# A nanobody against the helices of TraR

The target was TraR, a conjugal transfer protein from Gammaproteobacteria, and the sequence used may represent just one domain. The site was a largely helical surface where exposed leucines lay among polar and charged side chains. All structures and binding effects described here were computed, and none was measured.

Target sequence: MNEQLKQQLHLQLQQMLESLLAQIAAQTSDVQVVELDQSRLGRLSRIDALQGQQMELETARRKQHQLQVIEGALLRINSDEYGSCFVCGEDIDLNRLMFDPTVTRCINCS

Starting nanobody: QVQLQESGGGLVQAGGSLRLSCAGSGRTSSIKLVAWFRQAPGKEREFVSSIYLLFDVTVYRDSVKGRFTIARDNAANAVYLQMNSLKPEDTAVYYCAAIVSVTGEMYWGQGTQVTVSS

Co-folded model of the target and the binder:
């Protein structure tokens, strides 16, 4: 992989991290919506509060996973370990990396 | 098992500057993200800025971009928030938070008052 393309993918990964951190910040500012006691807004049912909490937990788990894959890609690109399939060791196609710079497997090992 | 101590708040005139510091003790090596939040009287707590410590990637609320700078101070095991060109609407209690995991372990400081007079 040439250095110009690697620098482009590095910048893309940093932008993805910045965007994800901004989403996490927005979610953290609003995280006090439900405390799992009786609602102070009157008729909000316990079932509705639990359903809302489950959706927030699933969103947080997705963001944690996204953070882990972005972090891993950045660690690999910073240490010159980027762009090789984890399973077979062959180069990952550049079009796959341009579309999703966090992929770790070539098309044949996916 | 993380404790945060904030300092640097105070009274300043509009256009002035303050530097807040968030010093950590305890298991600080497990911290991935440090953030500043603020809460003005009668308002909800709002995000100000954050830094992802492994890569020094920073995020800012739009209204503070270009005026505030978040950075690490490795010598002091701390994160600081340099606040320049302060405006009366920046008046709030400022809190630092340390996030060990995106799944919910957050540690909060007790807050420091920032008052910007016109």
């Amino acid at each position: 992989m040439n250095e110009q393309l690697k620098q482009q993918l590095h910048l893309q990964l940093q932008q993805m991290l910045e965007s994800l951190l901004a989403q996490i910040a927005a979610q953290t500012s609003d995280v006090q919506v439900v405390e799992l006691d009786q609602s102070r807004l009157g008729r909000l049912s316990r079932i509705d509060a639990l359903q809302g909490q489950q959706m927030e937990l699933e969103t947080a788990r997705r963001k944690q996973h996204q953070l882990q894959v972005i972090e891993g890609a950045l660690l690999r690109i910073n240490s010159d370990e980027y762009g090789s399939c984890f399973v077979c060791g062959e180069d990952i196609d550049l079009n796959r990396l341009m579309f999703d710079p966090t992929v770790t497997r070539c098309i044949n090992c996916s | 098992q993380v404790q945060l101590q904030e300092s640097g708040g105070g009274l300043v005139q509009a256009g002035g500057s303050l530097r807040l510091s968030c010093a950590g003790s305890g298991r600080t090596s497990s911290i991935k993200l440090v953030a500043w939040f603020r809460q003005a009287p009668g308002k909800e707590r709002e995000f100000v800025s954050s830094i992802y410590l492994l890569f020094d990637v920073t995020v800012y609320r739009d209204s503070v971009k270009g005026r505030f700078t978040i950075a690490r101070d490795n010598a002091a095991n701390a994160v600081y928030l340099q606040m320049n060109s302060l405006k009366p609407e920046d008046t709030a209690v400022y809190y630092c938070a340390a996030i060990v995991s995106v799944t919910g372990e957050m540690y909060w400081g007790q807050g420091t008052q920032v008052t910007v007079s016109s």

Residues are numbered sequentially along each chain, with no antibody numbering scheme. In the starting model, the nanobody's CDR1 and CDR2 covered a hydrophobic patch around target L17, L21 and L67 and reached target E71, L74 and L75. CDR3 met target Q64 and T28, while framework residues F37 and F47 lay against target T28 and A25. Each variant was made from the current lead and compared with it, beginning with the starting design.

## CDR1 and CDR2 around target L21 and E71

The double mutation K32Y/L54M reduced predicted binding. Binder K32, in CDR1, had formed a salt bridge with target E71, and binder L54, in CDR2, had packed against the same glutamate. The variant could not be placed reliably on the target. Losing the positive charge was a plausible cause, but the methionine may have contributed too.

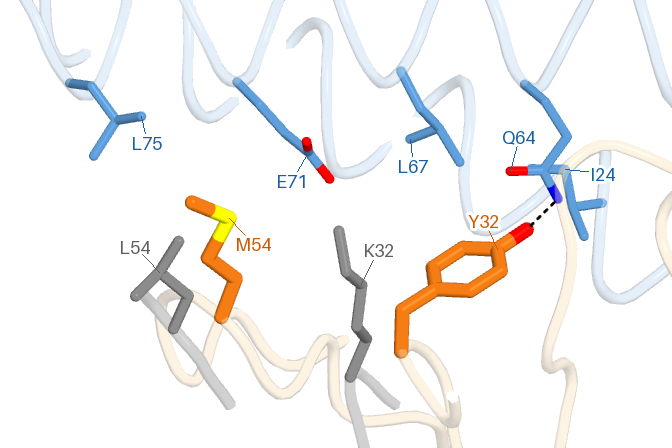
K32Y/L54M near target L67, E71 and L75, with old side chains in gray, new ones in orange and target residues in blue. In every panel, a dashed line is a polar contact in that particular model; the text counts only contacts that most of the models share.

Y52K, in CDR2, was expected to hurt. The binder's tyrosine had done two jobs, packing against target L17, L21 and L67 while hydrogen bonding to E71. With lysine, no dependable binding arrangement emerged. Although lysine could in principle pair with a glutamate, its charge and narrow chain probably suited the leucine patch poorly.

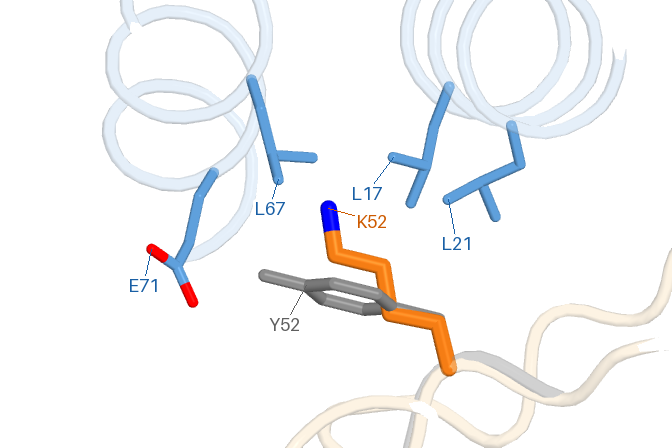
Y52K laid onto the earlier complex, beside target L17, L21, L67 and E71.

With Y52P, predicted binding fell sharply, and the docking was again uncertain. Proline offered neither the ring's reach toward the target leucines nor a hydroxyl for E71. It also restricts the backbone, so it may have distorted CDR2.

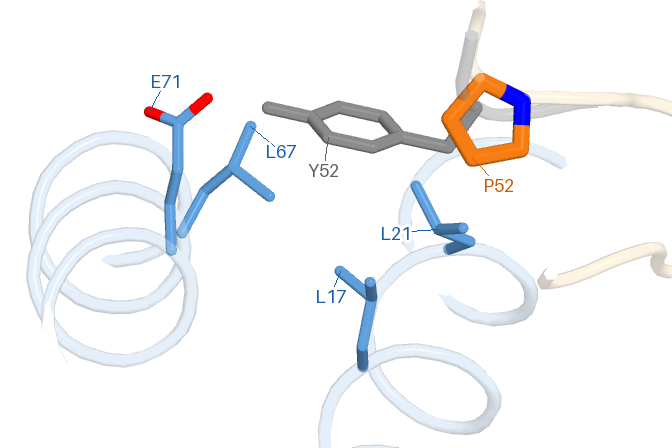
Y52P superimposed on the earlier complex, with target L17, L21, L67 and E71.

Y52L also lowered predicted binding and left the complex poorly defined. Leucine kept the position hydrophobic, so greasiness alone appeared insufficient. The tyrosine's broad ring, its bond to target E71, or both probably mattered.

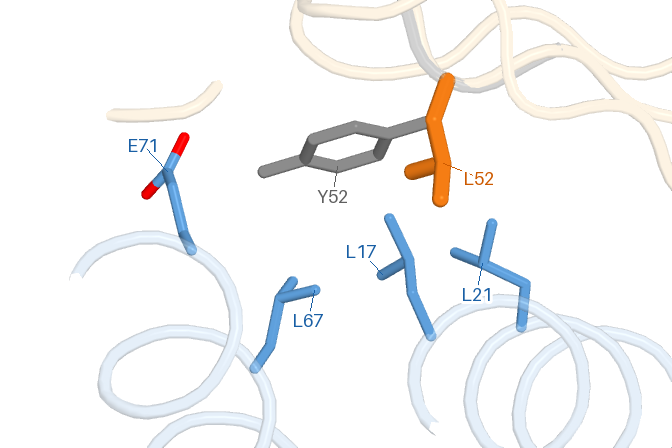
Y52L in the earlier binding position, facing target L17, L21, L67 and E71.

Combining L54Y in CDR2 with T103Q in CDR3 was expected to hurt. Binder L54 had rested against target E71, whereas binder T103 had only grazed target Q64. Both replacements were larger and might have crowded the interface, but the model gave no trustworthy contacts with which to separate their effects.

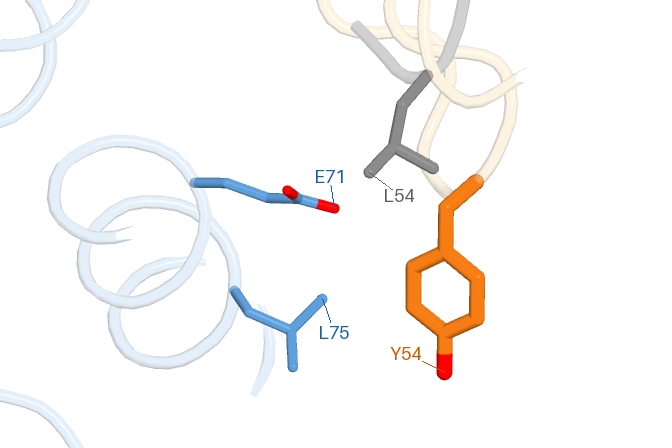
L54Y near target E71 and L75.

Predicted binding was reduced by V57L. This CDR2 valine had packed against target L17, E18 and L21, and the leucine variant had no well-supported placement. Leucine is longer and branches farther from the backbone, so it may have fitted poorly where a compact side chain had sufficed.

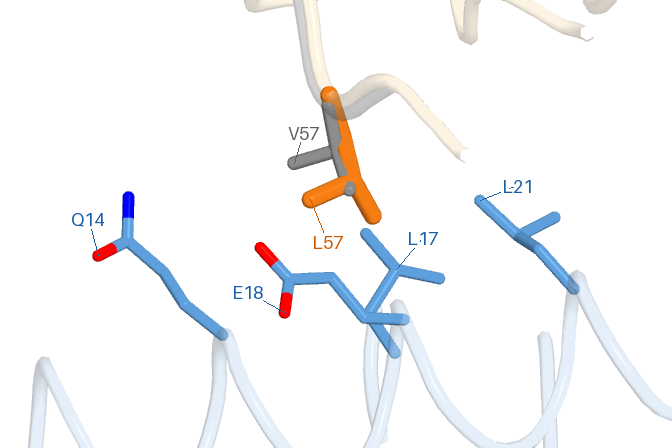
V57L overlaid on the earlier complex, near target Q14, L17, E18 and L21.

Y52I weakened predicted binding, with no reliable model of the complex. Like leucine, isoleucine could supply hydrophobic surface for target L17, L21 and L67, but no ring or hydrogen bond to E71. Taken together, the replacements at binder position 52 suggested that tyrosine's particular shape and chemistry suited this spot.

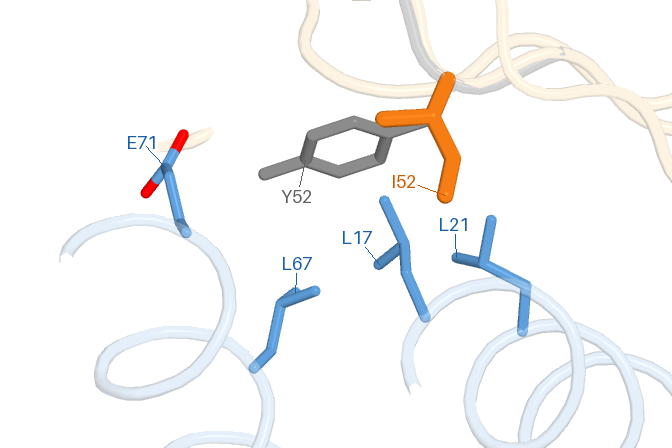
Y52I set into the earlier complex, among target L17, L21, L67 and E71.

K32R improved predicted binding and became the current lead. Arginine preserved the salt bridge to target E71. Elsewhere, binder V102 gained a backbone hydrogen bond with target Q64, and binder T103 packed against target A60. Arginine's longer reach and flat, charged head may have held the glutamate in a way that let CDR3 settle closer.

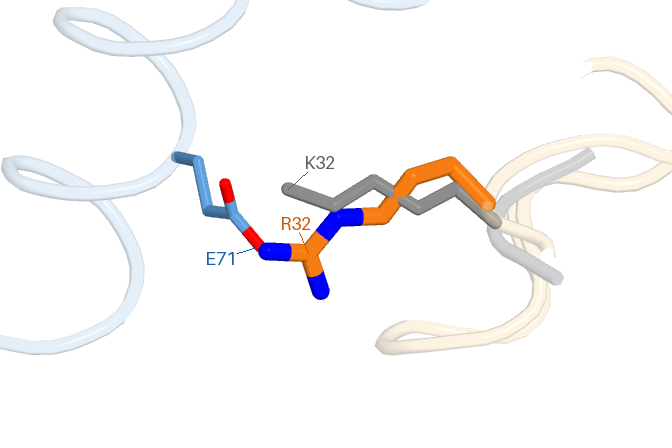
K32R beside target E71.

## CDR3 and the surface around target Q64

S101R brought a large improvement in predicted binding and joined K32R in the current lead. The CDR3 serine had scarcely reached target Q64, whereas arginine packed against it. Binder R32 also added packing with target E71, although binder V59 lost contact with target E18. The new arginine showed no salt bridge, so its length may have mattered more than its charge.

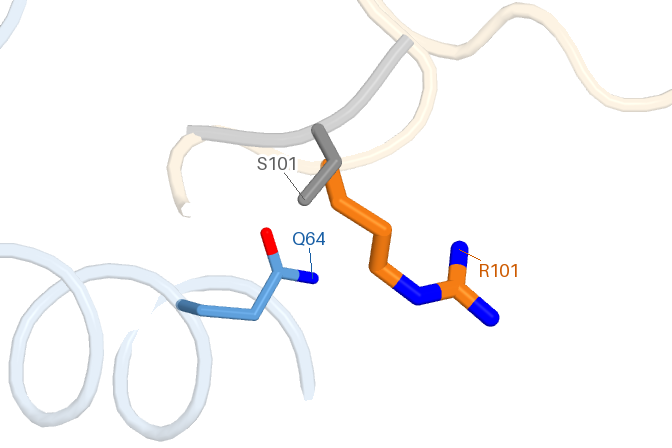
S101R next to target Q64.

V100A was expected to hurt badly. Both valine and alanine made only marginal contact with target Q64, but the surrounding interactions changed. Binder R101 left Q64 for a salt bridge with target E71, and binder V102 lost its packing on target I24 and its backbone bond to Q64. New packing between binder M106 and target T28 did not compensate. The valine probably supported the loop shape that positioned its neighbors.

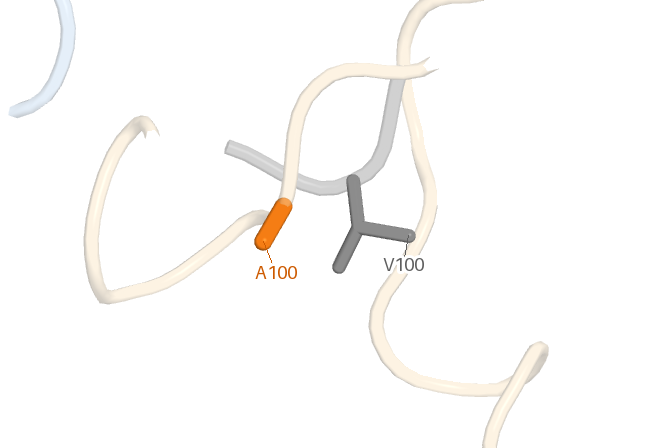
V100A, with no target residue close enough to be drawn.

Predicted binding dropped steeply with V102S. The binder's valine had packed against target I24, K63 and Q64 and made a backbone hydrogen bond with Q64, while serine kept no consistent contact. Binder R32, R101 and T103 also lost their packing on target E71, Q64 and A60, respectively. This suggested that the hydrophobic side chain anchored the loop, holding its backbone where it could bond.

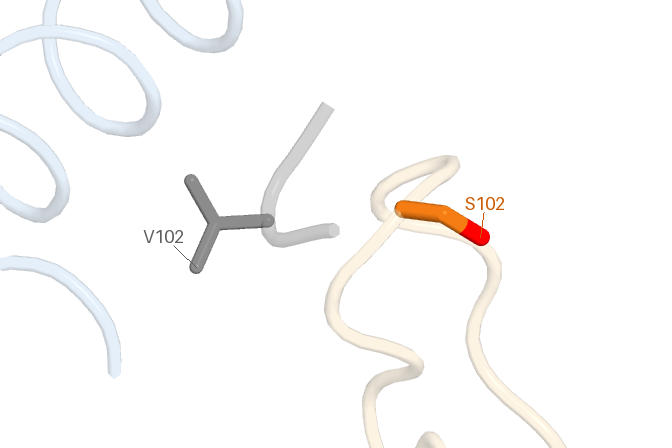
V102S, with the old binder laid onto the new binding position and no target residue near enough to show.

The pair L54Y/V100S greatly reduced predicted binding. It put a bulky ring where binder L54 had packed on target E71 and a small polar residue where binder V100 had brushed target Q64. No convincing complex was obtained. The V100A result made loss of the valine a likely contributor, but L54Y was never tested alone.

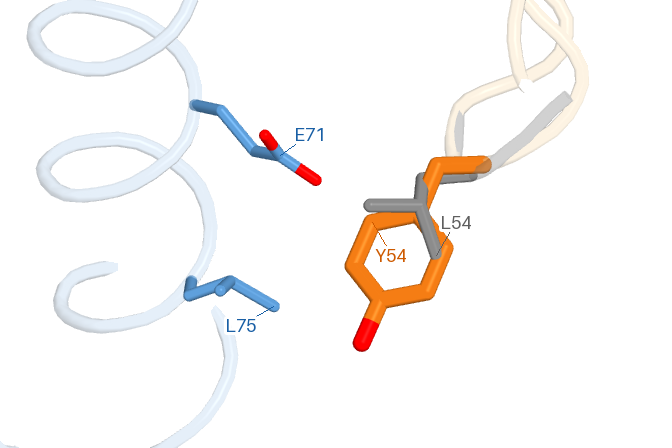
L54Y alongside target E71 and L75.

V57R/V102D was expected to hurt. In the current lead, binder V57 lay against target L17, E18 and L21, and binder V102 against target I24, K63 and Q64. The variant docked differently: binder R57 formed a salt bridge with target E81, and binder D102 made a salt bridge and backbone hydrogen bond with target R105. Charges at these hydrophobic positions probably disfavored the original site, and finding partners elsewhere did not make up for it.

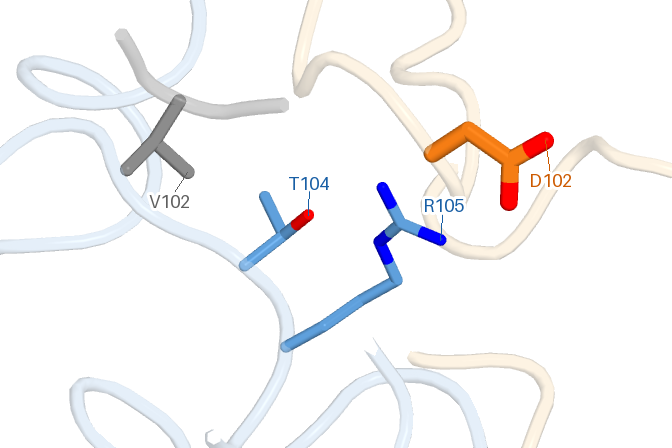
V102D near target T104 and R105, with the old binder laid onto the new binding position.

For V100E, predicted binding was much reduced. Glutamate, like valine, hardly met target Q64. Binder R101 again left Q64, this time forming a salt bridge with target E71 and a backbone hydrogen bond with target Q68. Binder V102 lost its packing on target I24, and binder R32 lost its packing on E71. The resemblance to V100A supported a structural role for valine that neither a smaller nor a charged residue could fill.

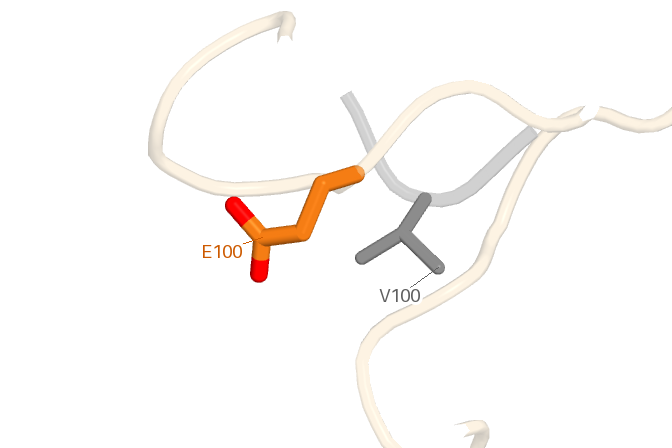
V100E, with no target residue within drawing distance.

## The helix from target E18 to T28

L33I/V59I improved predicted binding, and both mutations were carried into the current lead. In CDR1, binder I33 packed on target L21 as leucine had. In CDR2, binder I59 kept valine's contacts with target L21 and A22 and also reached E18. Binder F37, M106 and W108 gained packing on target S29, I47 and T28, respectively, while binder R32 lost packing on target E71 and binder V57 on target L21. The isoleucines may have seated the nanobody better along the helix, but neither could be credited individually.

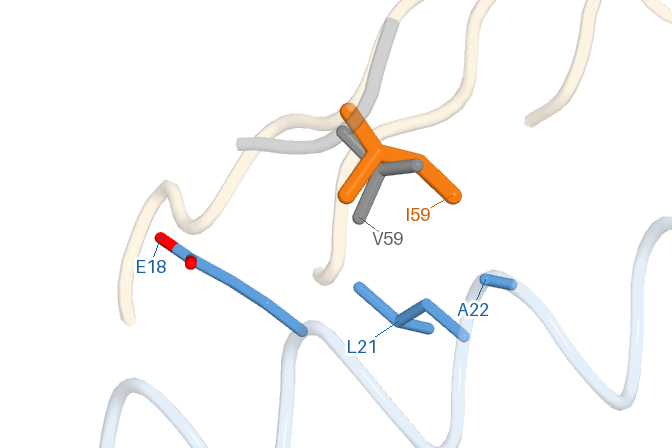
V59I against target E18, L21 and A22.

I99R, in CDR3, caused a large fall in predicted binding. Both side chains only skimmed target I24 and T28, yet the nanobody shifted. Binder V57 and V102 gained packing on target L21 and Q64, respectively, while the contacts just acquired by binder F37, M106 and W108 disappeared. A long, charged side chain may have been hard to accommodate at the loop's base, though its direct contacts did not explain the loss.

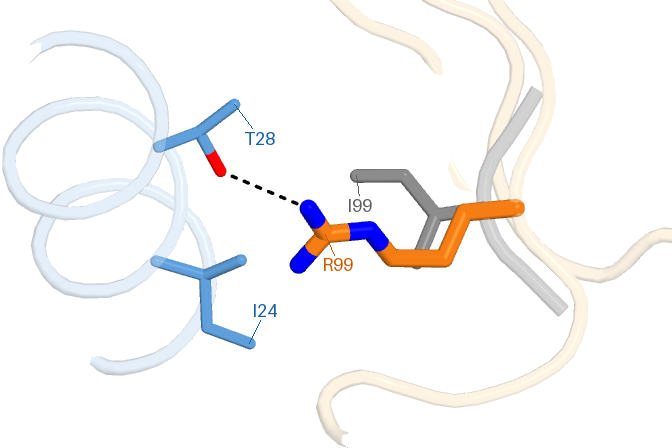
I99R near target I24 and T28.

## The whole interface

The best design carried K32R/L33I/V59I/S101R. Its predicted binding was greatly improved over the starting nanobody, and its interface was modelled with confidence.

Final sequence: QVQLQESGGGLVQAGGSLRLSCAGSGRTSSIRIVAWFRQAPGKEREFVSSIYLLFDVTIYRDSVKGRFTIARDNAANAVYLQMNSLKPEDTAVYYCAAIVRVTGEMYWGQGTQVTVSS

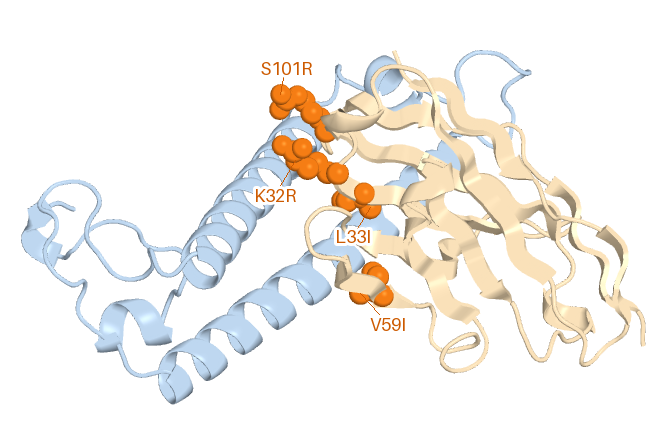
The final complex, with the target in pale blue, the binder in pale orange and the side chains that differ from the start as orange spheres.

The predictions favored hydrophobic coverage of target L17, L21 and L67. On the binder, that meant tyrosine at 52, compact valine at 57, and isoleucines at 33 and 59 as a pair. Target E71 was best served by a salt bridge from binder R32, with binder L54 and F55 packing around it and L75. Framework F37, F47 and W108 covered target A25, T28 and S29, although these binder positions were never varied.

In CDR3, the predictions favored the long side chain of R101 against target Q64, and hydrophobic V102 against target I24 and A60, with its backbone bonded to Q64. Binder I99 and V100 were best retained despite their faint contacts, probably because they shaped the loop. The changes to avoid were replacing Y52, lengthening V57, shrinking V100, and putting polar or charged side chains at 99, 100 or 102, even when these produced new salt bridges.